Target: YfbM family protein, from Undibacterium: MGMSCFYLTLTQEKLDELKQHPGQVRQFIFAKNGGNDEAELFDLEKAWHGIQYLLNGATFGGDEPLGWAVFGDQEVSDDLGNGPARCLTAPQVAAVSAALQEMPASALAQRFDAAKMEKAQVYPEGMWITDGVQALNYLLEHYSHLQNFYANAAAHGKAVICFIS
Starting design, a minibinder and the first current lead: RRRRRRLLRFRIILLLRFLADDLKKSGNYEEYEEVRGFLKSFTSSGDTISIEAFAKFLRKIRNSVKDGELEEMFEQLKEDIRDFRRSQ

This is the structural model for those sequences.
């Protein structure tokens, strides 16, 4: 149980359409496999807040483009229960991908500090102290998957919608 | 390999969370707590169980849903469950 962060690729044209009709975002996210032809659904599981903290030094935000990597940029929907969905345009996705490729997992490992992460209330609370190096390895594994997700999306000129559920 | 089961389970969880949010926003707190309780139980059960439990729960709460969007999602999910059962 818990909150996961999900990412869904889409064409820039579809993103533009959804921005004009934010009430349709729930149906788009719910659609079976996002359409087998264009969308990829990626589940970052519970690593999202830890990765955000290690990438940006804060529990939210950060310098562009890394500050967009975990939570996206512009809100694109109404509240879905754990906040609105957010989006990245295809150019923003390309920028995030390039920035992630310049940030190796070893740099994140050097930033890991369980006590600081607990004090900052990084979700899931307690995991950082309790699991120690296992928590770090969990973050690094999912960070590699996140890098691959953005690289693939950028290579196909895709935009992204992300949301917590 | 059960990609279809995992995708179906994900869509069930997503629909239940949308429903819970709508019920909370509309002030239907008793129904909200029922959905939350089922969602907690459903997500704790792992990958292989509870599609029948969900189908029963869906019938119980179907008349409480007032959002046409959610009704459309419920109908799509009913079709997916039927198709999943046929593929078993």
């Amino acid at each position: 149980m818990g909150m996961s962060c999900f990412y869904l690729t889409l064409t820039q044209e579809k993103l533009d359409e959804l921005k004009q009709h934010p009430g349709q975002v729930r149906q788009f996210i719910f659609a079976k496999n996002g359409g087998n032809d264009e969308a990829e659904l990626f589940d970052l599981e519970k690593a999202w807040h830890g990765i955000q903290y290690l990438l940006n030094g804060a529990t939210f935000g950060g310098d562009e483009p890394l500050g967009w990597a975990v939570f996206g940029d512009q809100e694109v929907s109404d509240d879905l229960g754990n906040g609105p969905a957010r989006c990245l345009t295809a150019p923003q996705v390309a920028a995030v991908s390039a920035a992630l490729q310049e940030m190796p997992a070893s740099a994140l490992a050097q930033r890991f500090d369980a006590a600081k992460m607990e004090k900052a209330q990084v979700y899931p609370e307690g995991m950082w102290i309790t699991d120690g190096v296992q928590a770090l390895n969990y973050l690094l594994e999912h960070y590699s998957h996140l890098q691959n997700f953005y690289a693939n999306a950028a290579a196909h000129g895709k935009a992204v919608i992300c949301f917590i559920s | 390999r059960r990609r279809r089961r995992r995708l179906l389970r994900f869509r069930i969880i997503l629909l239940l969370r949308f429903l819970a949010d709508d019920l909370k926003k509309s002030g239907n707190y008793e129904e909200y707590e029922e959905v939350r309780g089922f969602l907690k139980s459903f997500t704790s059960s792992g990958d292989t169980i509870s599609i029948e439990a969900f189908a029963k729960f869906l019938r119980k709460i179907r008349n409480s849903v007032k959002d046409g969007e959610l009704e459309e999602m419920f109908e799509q999910l009913k079709e997916d469950i039927r198709d999943f059962r046929r593929s078993q």
The structures and outcomes described here are all computed; they are model-based predictions, and no experiment has tested them.

Variant 1: M73F

Q: What happens when Met73, on the binder's helix 4, becomes phenylalanine?

A: The mutation is predicted to impair binding severely, so the starting design stays the current lead. There, Met73 lies against the target's Arg26, Gln27 and Phe30, all on one helix. With Phe73 the model no longer places the binder with confidence, so no new contacts can be read. A likely reason is shape: a stiff, flat ring may fit this mixed surface less well than methionine's slim, flexible chain.

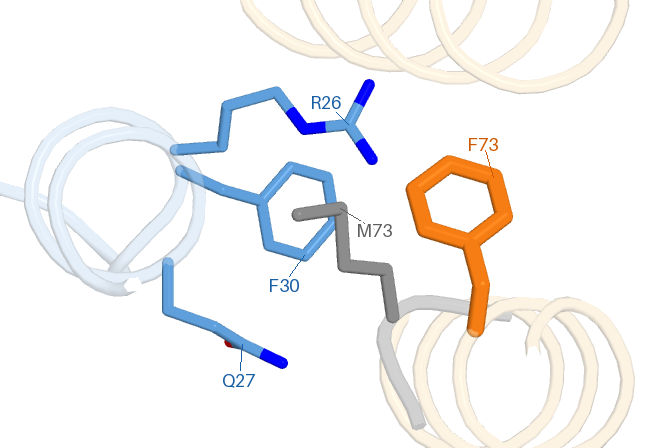
Close-up of M73F laid onto the earlier design's pose, with the old side chain gray, the new one orange and the target's Arg26, Gln27 and Phe30 blue. The close-ups each come from a single predicted structure, whose polar contacts are dashed; only those that persist from model to model count as bonds in the text.

Variant 2: R11I, F18E, L77M

Q: Two helix 1 residues change, Arg11 to isoleucine and Phe18 to glutamate, along with Leu77 to methionine on helix 4. How does the trio fare?

A: It ranks far lower than the current lead, which is kept. In the lead, Arg11 hydrogen-bonds to the backbone of the target's Phe30 and rests against Phe30 and Lys32. Phe18 covers Arg26 and Leu80, and Leu77 touches Phe30. The variant has no reliable placement, so its own contacts are unknown. Isoleucine cannot make arginine's hydrogen bond, and glutamate gives up a greasy ring, which may both contribute; the three effects cannot be separated.

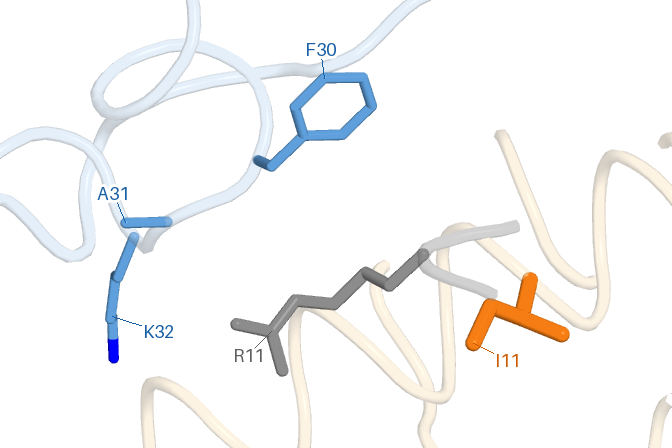
Close-up of R11I, with the target's Phe30, Ala31 and Lys32.

Variant 3: F18I, K40S, Q76E

Q: What if Phe18 becomes isoleucine instead, while Lys40 on helix 2 becomes serine and Gln76 on helix 4 becomes glutamate?

A: Predicted affinity is much lower, and the current lead does not change. Before the mutations, Phe18 sits on the target's Arg26 and Leu80, Gln76 leans on Phe30, and Lys40 makes only slight contact with Met1. Afterward the model gives no trustworthy pose. Isoleucine is still greasy but smaller than phenylalanine and not aromatic, so lost coverage at position 18 is one possible cause. Nothing here isolates it from the other two mutations.

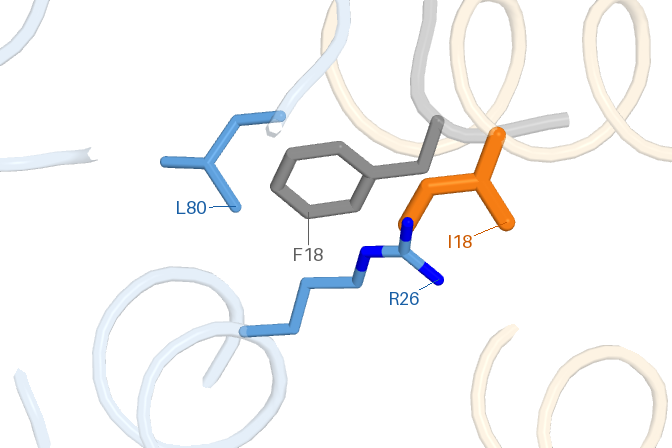
Close-up of F18I, with the target's Arg26 and Leu80.

Variant 4: D21T

Q: Asp21, on helix 1, faces a target loop. What does threonine do in its place?

A: This mutation is predicted to improve binding, and the variant becomes the current lead. Asp21 rests against the target's Gly81 but also lies close to Asp79, which carries the same negative charge. Thr21 touches Asp79, Leu80 and Gly81 only lightly. The gain therefore probably comes from removing a repulsion rather than from adding contact. Elsewhere, Glu69 loses its packing against Arg26 but keeps its salt bridge to it.

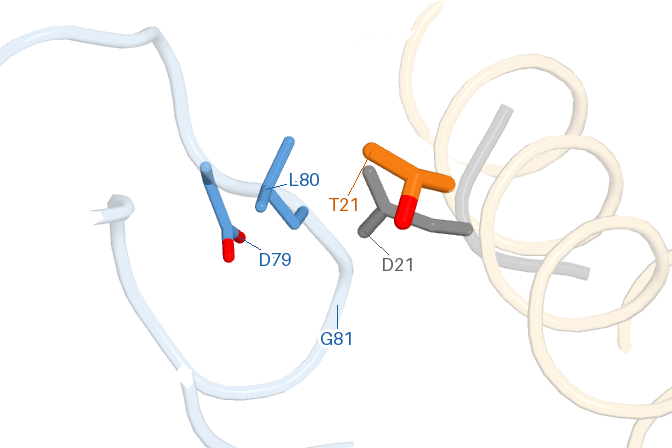
Close-up of D21T, with the target's Asp79, Leu80 and Gly81.

Variant 5: M73L

Q: Does leucine, greasy like methionine but branched and shorter, serve at position 73?

A: It is computed to be unfavorable, and the lead with Thr21 is retained. Leu73 still touches the target's Gln27 and Phe30 but no longer reaches Arg26. The binder's Leu70 picks up a contact with Arg26, while Phe10 loses its contact with Phe163. As with M73F, the result suggests that methionine's length and flexibility suit this spot.

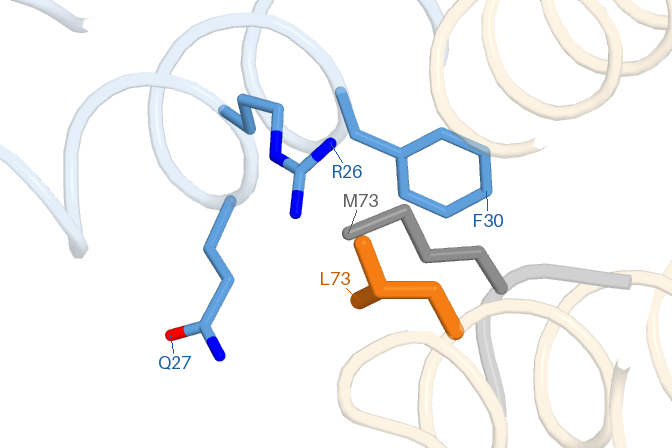
Close-up of M73L, with the target's Arg26, Gln27 and Phe30.

Variant 6: R3Q, R6S, E69K

Q: Three charged residues change together: Arg3 to glutamine and Arg6 to serine on helix 1, and Glu69 to lysine on helix 4. What is the result?

A: The variant ranks far lower, leaving the current lead in place. In that lead, Arg6 forms a salt bridge with the target's Asp43, Arg3 lightly touches Glu38, and Glu69 forms a salt bridge with Arg26. The new pose is too uncertain to interpret. Charge offers a plausible reason, since two positive residues near target acids are lost and a lysine is set opposite Arg26. The share of each mutation remains unknown.

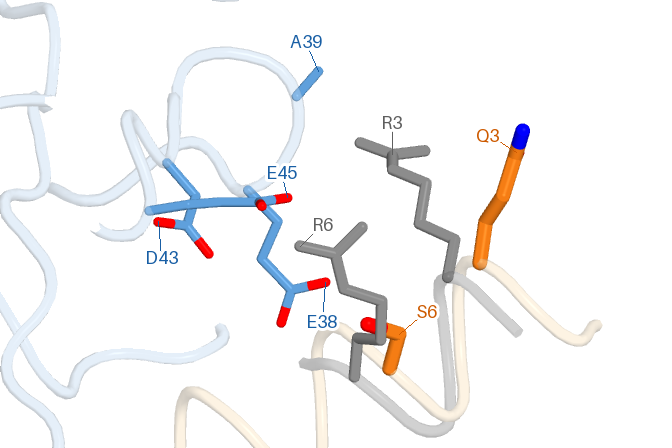
Close-up of R6S and R3Q laid onto the earlier design's pose, with the target's Glu38, Ala39, Asp43 and Glu45.

Variant 7: I13K, R17S, E69Q

Q: Now Ile13 becomes lysine and Arg17 becomes serine on helix 1, while Glu69 becomes glutamine. Where does this lead?

A: Predicted affinity is higher, and all three mutations pass into the new current lead. Ile13 only grazes the target's Ser165, and Lys13 has no lasting contact. Arg17 gives up a hydrogen bond and packing at Ser165; the smaller Ser17 lightly touches Leu80 and Gly81. Gln69 trades the salt bridge with Arg26 for hydrogen bonds to Arg26 and to the backbone of Gly23, and it also lies on Gln27. Asp67 now forms a salt bridge with Arg26, and Leu77 touches Phe30. The richer polar contacts of Gln69 may help, but the three mutations were not tried apart.

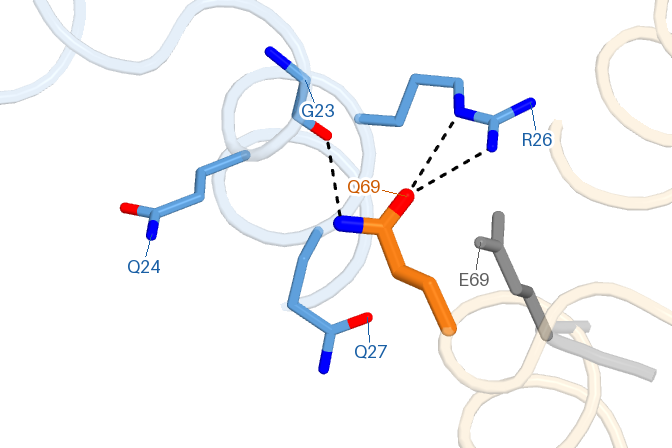
Close-up of E69Q, with the target's Gly23, Gln24, Arg26 and Gln27.

Variant 8: R3H

Q: Arg3 sits near the start of helix 1. Does histidine there matter?

A: Hardly: the variant ranks about level with the current lead, which stays. Neither Arg3 nor His3 holds a steady contact with the target, which fits the flat result. The one listed difference is that the binder's Leu7 no longer touches the target's Asn33.

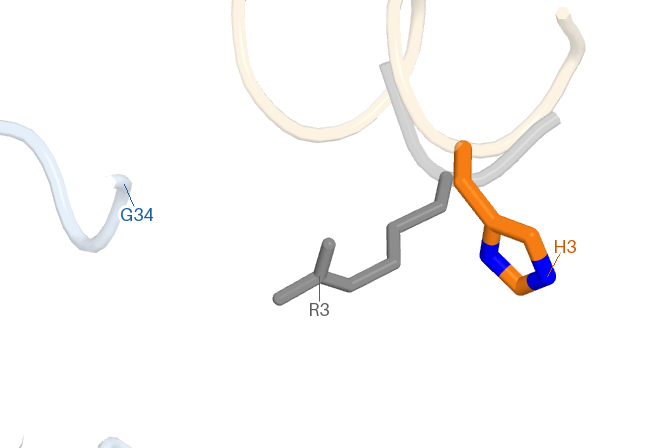
Close-up of R3H, with the target's Gly34.

Variant 9: L14F

Q: Leu14, on helix 1, lies against the target's Ile29 and Phe30. Would a larger phenylalanine do better?

A: No, the mutation is computed to be strongly unfavorable, and the lead keeps Leu14. Phe14 actually touches more of the target: Arg26, Ile29, Phe30, Leu80 and Phe163. Yet Phe18 loses Leu80, Asp22 loses its salt bridge with Arg26, and Leu7 loses Asn33, while Phe10 gains Ile29. The added bulk probably disturbs its neighbors more than its own contacts repay.

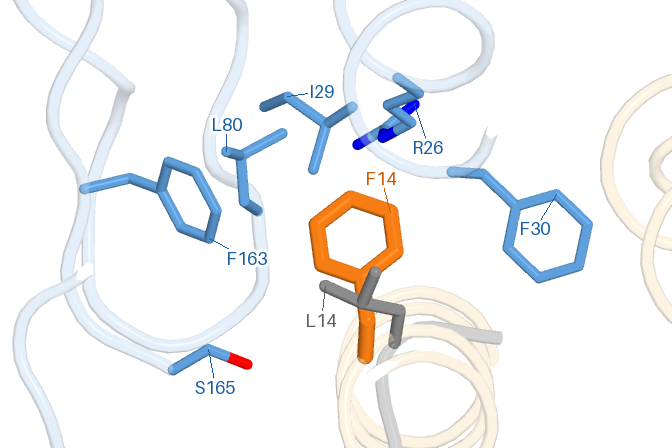
Close-up of L14F, with the target's Arg26, Ile29, Phe30, Leu80, Phe163 and Ser165.

Variant 10: D80E

Q: What does one more carbon do at position 80, where helix 4's Asp80 becomes glutamate?

A: Predicted affinity is essentially unchanged, so the mutation is not carried forward. Asp80 has no steady contact in the current lead, and Glu80 brushes the target's Lys32. The negative charge is the same and the new contact is slight, which may be why so little changes.

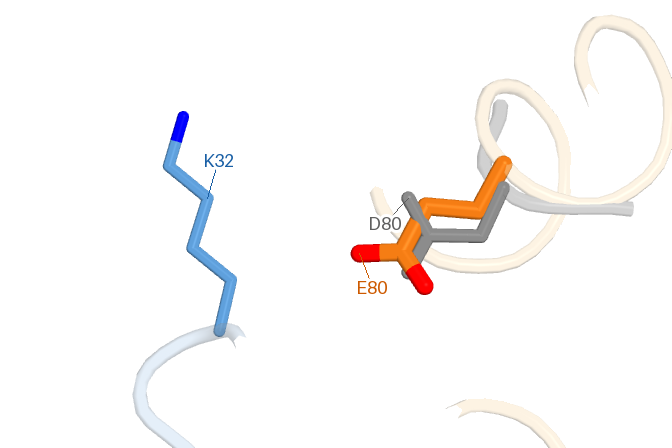
Close-up of D80E, with the target's Lys32.

Variant 11: T43E

Q: Thr43 is on helix 2, beside the target's Met1. What follows from making it glutamate?

A: The effect is computed to be neutral, and the current lead stands. Both Thr43 and Glu43 touch Met1 only lightly. Further away, Leu7 and Arg11 lose contact with Asn33, and Asp67 loses its salt bridge with Arg26, whereas Phe18's backbone gains a hydrogen bond to Arg26. These contacts do not show why the changes balance out.

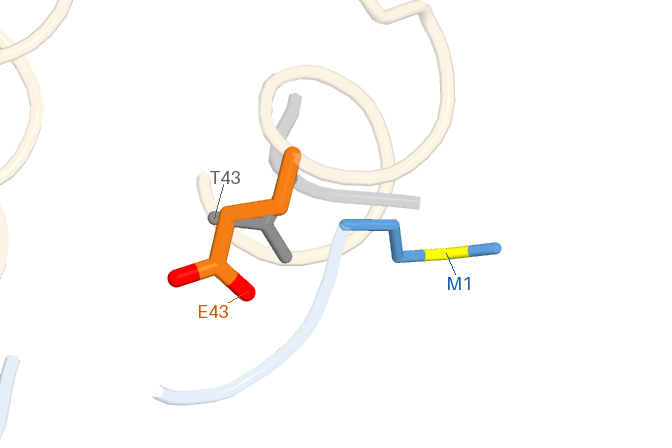
Close-up of T43E, with the target's Met1.

Variant 12: K40D

Q: Can Lys40, also on helix 2, have its charge reversed to aspartate?

A: Apparently it can, as the variant ranks about the same as the current lead and does not replace it. Position 40 has no steady target contact before or after, so its charge probably matters little. Three contacts do disappear elsewhere: Leu7 with Asn33, Asp67 with Arg26, and the hydrogen bond from Gln69 to Arg26. The ranking does not register their loss.

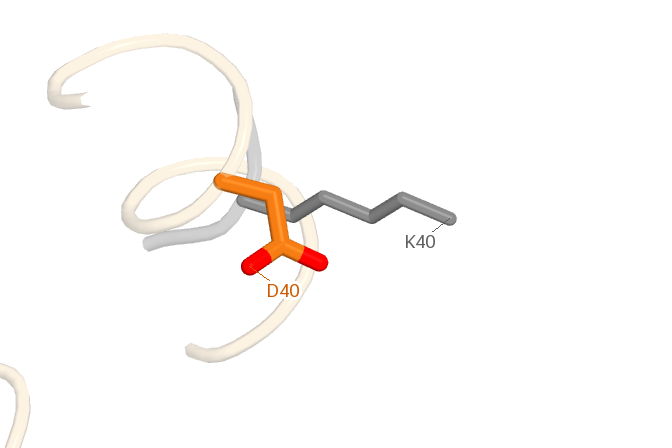
Close-up of K40D, with no target residue close enough to be drawn.

Variant 13: L7Q, L14I, M73F

Q: Leu7 becomes glutamine and Leu14 becomes isoleucine on helix 1, and phenylalanine returns at position 73. How does this combination rank?

A: Far lower, and the current lead holds. In it, Leu7 touches the target's Asn33, Leu14 covers Ile29 and Phe30, and Met73 lies on Arg26, Gln27 and Phe30. The variant's pose cannot be trusted, so nothing can be said of its new contacts. M73F alone was strongly unfavorable in the starting design and may weigh heavily here, but this variant does not isolate it.

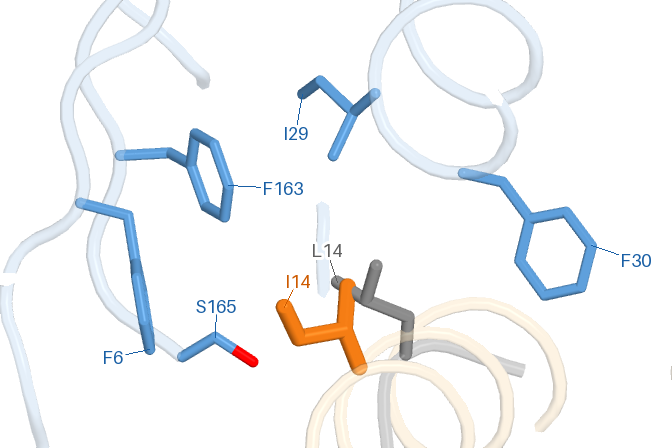
Close-up of L14I laid onto the earlier design's pose, with the target's Phe6, Ile29, Phe30, Phe163 and Ser165.

Variant 14: F10W, F18D, D22Y

Q: All three mutations fall on helix 1: Phe10 to tryptophan, Phe18 to aspartate and Asp22 to tyrosine. What do they do together?

A: They are predicted to impair binding severely, and the current lead is unchanged. Phe10 nestles against the target's Phe6, Leu41 and Phe163; Phe18 covers Arg26 and Leu80; Asp22 forms a salt bridge with Arg26. No dependable pose emerges for the variant. One plausible factor is that a charged residue replaces a greasy one at 18 while the acid facing Arg26 is lost at 22. The part played by the larger ring at 10 is unclear.

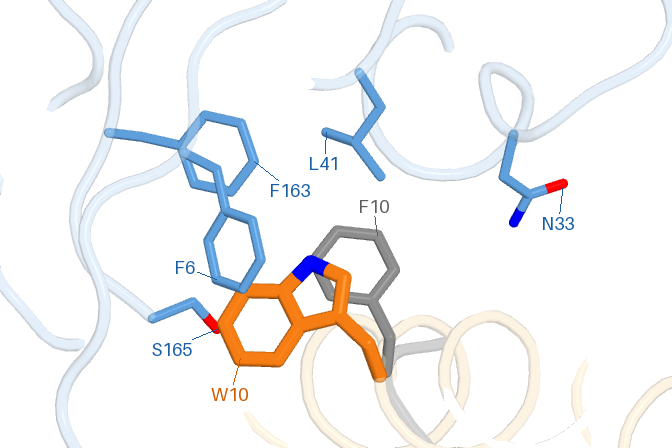
Close-up of F10W laid onto the earlier design's pose, with the target's Phe6, Asn33, Leu41, Phe163 and Ser165.

Variant 15: R1G, L14I, L15F

Q: Arg1, in the loop before helix 1, becomes glycine; on the helix, Leu14 becomes isoleucine and Leu15 becomes phenylalanine. Is this an advance?

A: Yes, the variant ranks higher and becomes the current lead with all three mutations. Position 1 has no steady contact either way, and position 15 only skims the target's Phe30 before and after. Ile14 keeps Ile29 but exchanges Phe30 for Phe163. Lys13 gains a hydrogen bond to the backbone of Ser165. Arg11 now lies against Lys32, a neighbor of like charge, and both Leu7 and Arg11 leave Asn33. Ile14 stays greasy and no bulkier than leucine, which may help it fit, though the gain belongs to the set.

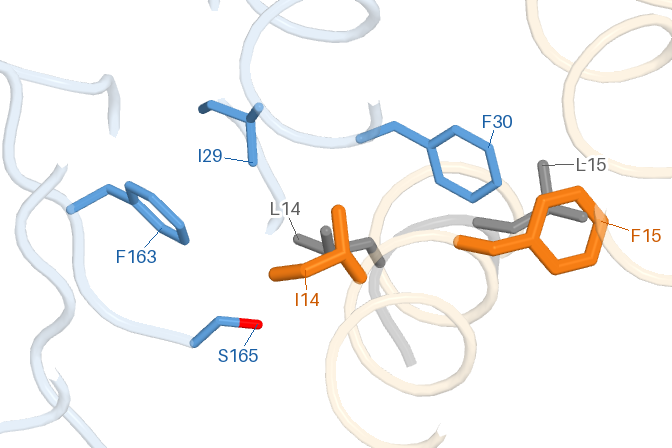
Close-up of L14I and L15F, with the target's Ile29, Phe30, Phe163 and Ser165.

Variant 16: R3H, M73F, Q76D

Q: Histidine at 3 and phenylalanine at 73 come back, joined by Gln76 to aspartate on helix 4. Does the newer lead accept them?

A: Predicted affinity is lower, and the lead remains as it was. The whole pose shifts. Phe73 keeps only the target's Phe30, losing Arg26 and Gln27, and Asp76 loses the contact Gln76 had with Phe30. His3 lightly touches Asp37. Phe10 moves off Phe163 onto Phe42, and Lys13 reaches Phe6 and a salt bridge with Asp43. Arg11 leaves Phe30 and is no longer close to Lys32. Thinner coverage of Phe30 probably contributes, but M73F and Q76D cannot be told apart here.

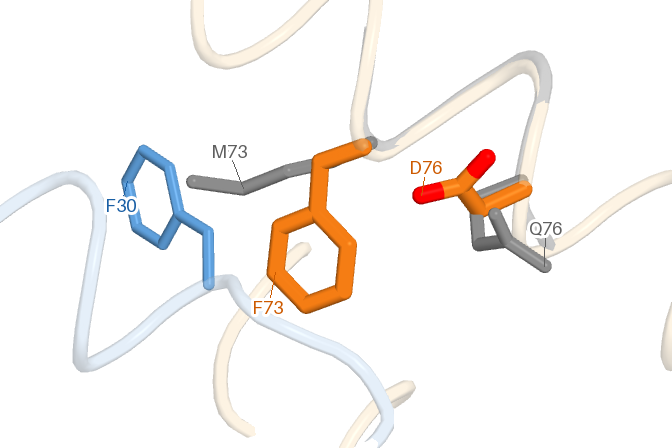
Close-up of M73F and Q76D, the old binder laid onto the new pose, with the target's Phe30.

Variant 17: S17R, F18Y, L70Y

Q: Ser17 reverts to arginine, its neighbor Phe18 becomes tyrosine, and Leu70 on helix 4 becomes tyrosine too. What is the verdict?

A: The trio ranks far lower, and the current lead is kept. Arg17 regains a hydrogen bond and packing at the target's Ser165, but Ser17's hydrogen bond to the backbone of Leu80 is gone. Tyr18 hydrogen-bonds to the backbone of Arg26 yet loses Ile29, and Tyr70 hydrogen-bonds to Arg26. Thr21 loses its hydrogen bond to the backbone of Gly81, Asp67 loses its salt bridge with Arg26, and the binder's Lys25 comes close to Arg26, positive beside positive. Arg11 does move away from Lys32. Extra positive charge near Arg26 may hurt, but gains and losses are mixed, and the contacts do not fully explain so large a drop.

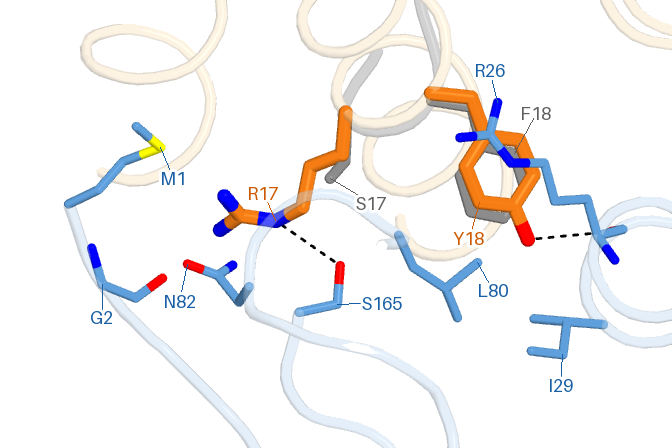
Close-up of F18Y and S17R, with the target's Met1, Gly2, Arg26, Ile29, Leu80, Asn82 and Ser165.

The best design

Q: Which design ends up on top, and how does it differ from the start?

A: It is the lead set by variant 15, carrying R1G, I13K, L14I, L15F, R17S, D21T and E69Q. Its predicted affinity is far higher than that of the starting design, and the model places it with confidence.
Final design: GRRRRRLLRFRIKIFLSFLATDLKKSGNYEEYEEVRGFLKSFTSSGDTISIEAFAKFLRKIRNSVKDGQLEEMFEQLKEDIRDFRRSQ

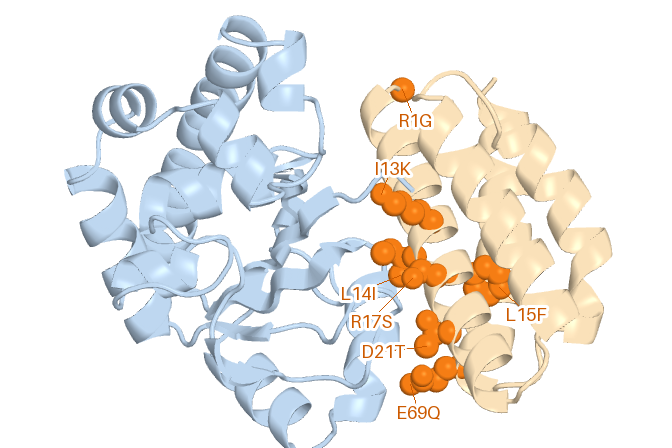
The whole final complex, with the target pale blue, the binder pale orange and the side chains that differ from the start as orange spheres.

What this target wants from a binder

Q: Which positions carry the interface, and what does each need?

A: The predictions favor a greasy stripe on helix 1, with Phe10 against the target's Phe6, Leu41 and Phe163, a mid-sized aliphatic residue at 14, and Phe18 over Arg26, Ile29 and Leu80. On helix 4, Met73 is the best-supported choice, because leucine and phenylalanine each rank lower when tried alone. Gln76 and Leu77 add contact with Phe30.

Polar residues work around that core. Arg11 hydrogen-bonds to the backbone of Phe30. Asp22 and Asp67 offer negative charge to Arg26, while Gln69 adds hydrogen bonds to Arg26 and the backbone of Gly23. Ser17 and Thr21 reach the backbone of the loop at Leu80 and Gly81.

Q: What is best avoided?

A: Two warnings rest on single mutations: an acid at 21, close to Asp79, and a bulky ring at 14. Others are more tentative, because the mutations came in groups. Replacing Phe18 with glutamate, isoleucine, aspartate or tyrosine always accompanies a large drop, as does lysine at 69; acids at 76 also appear only in lower-ranked variants. By contrast, R3H, K40D, T43E and D80E change little on their own, so these outlying positions seem to offer freedom rather than affinity.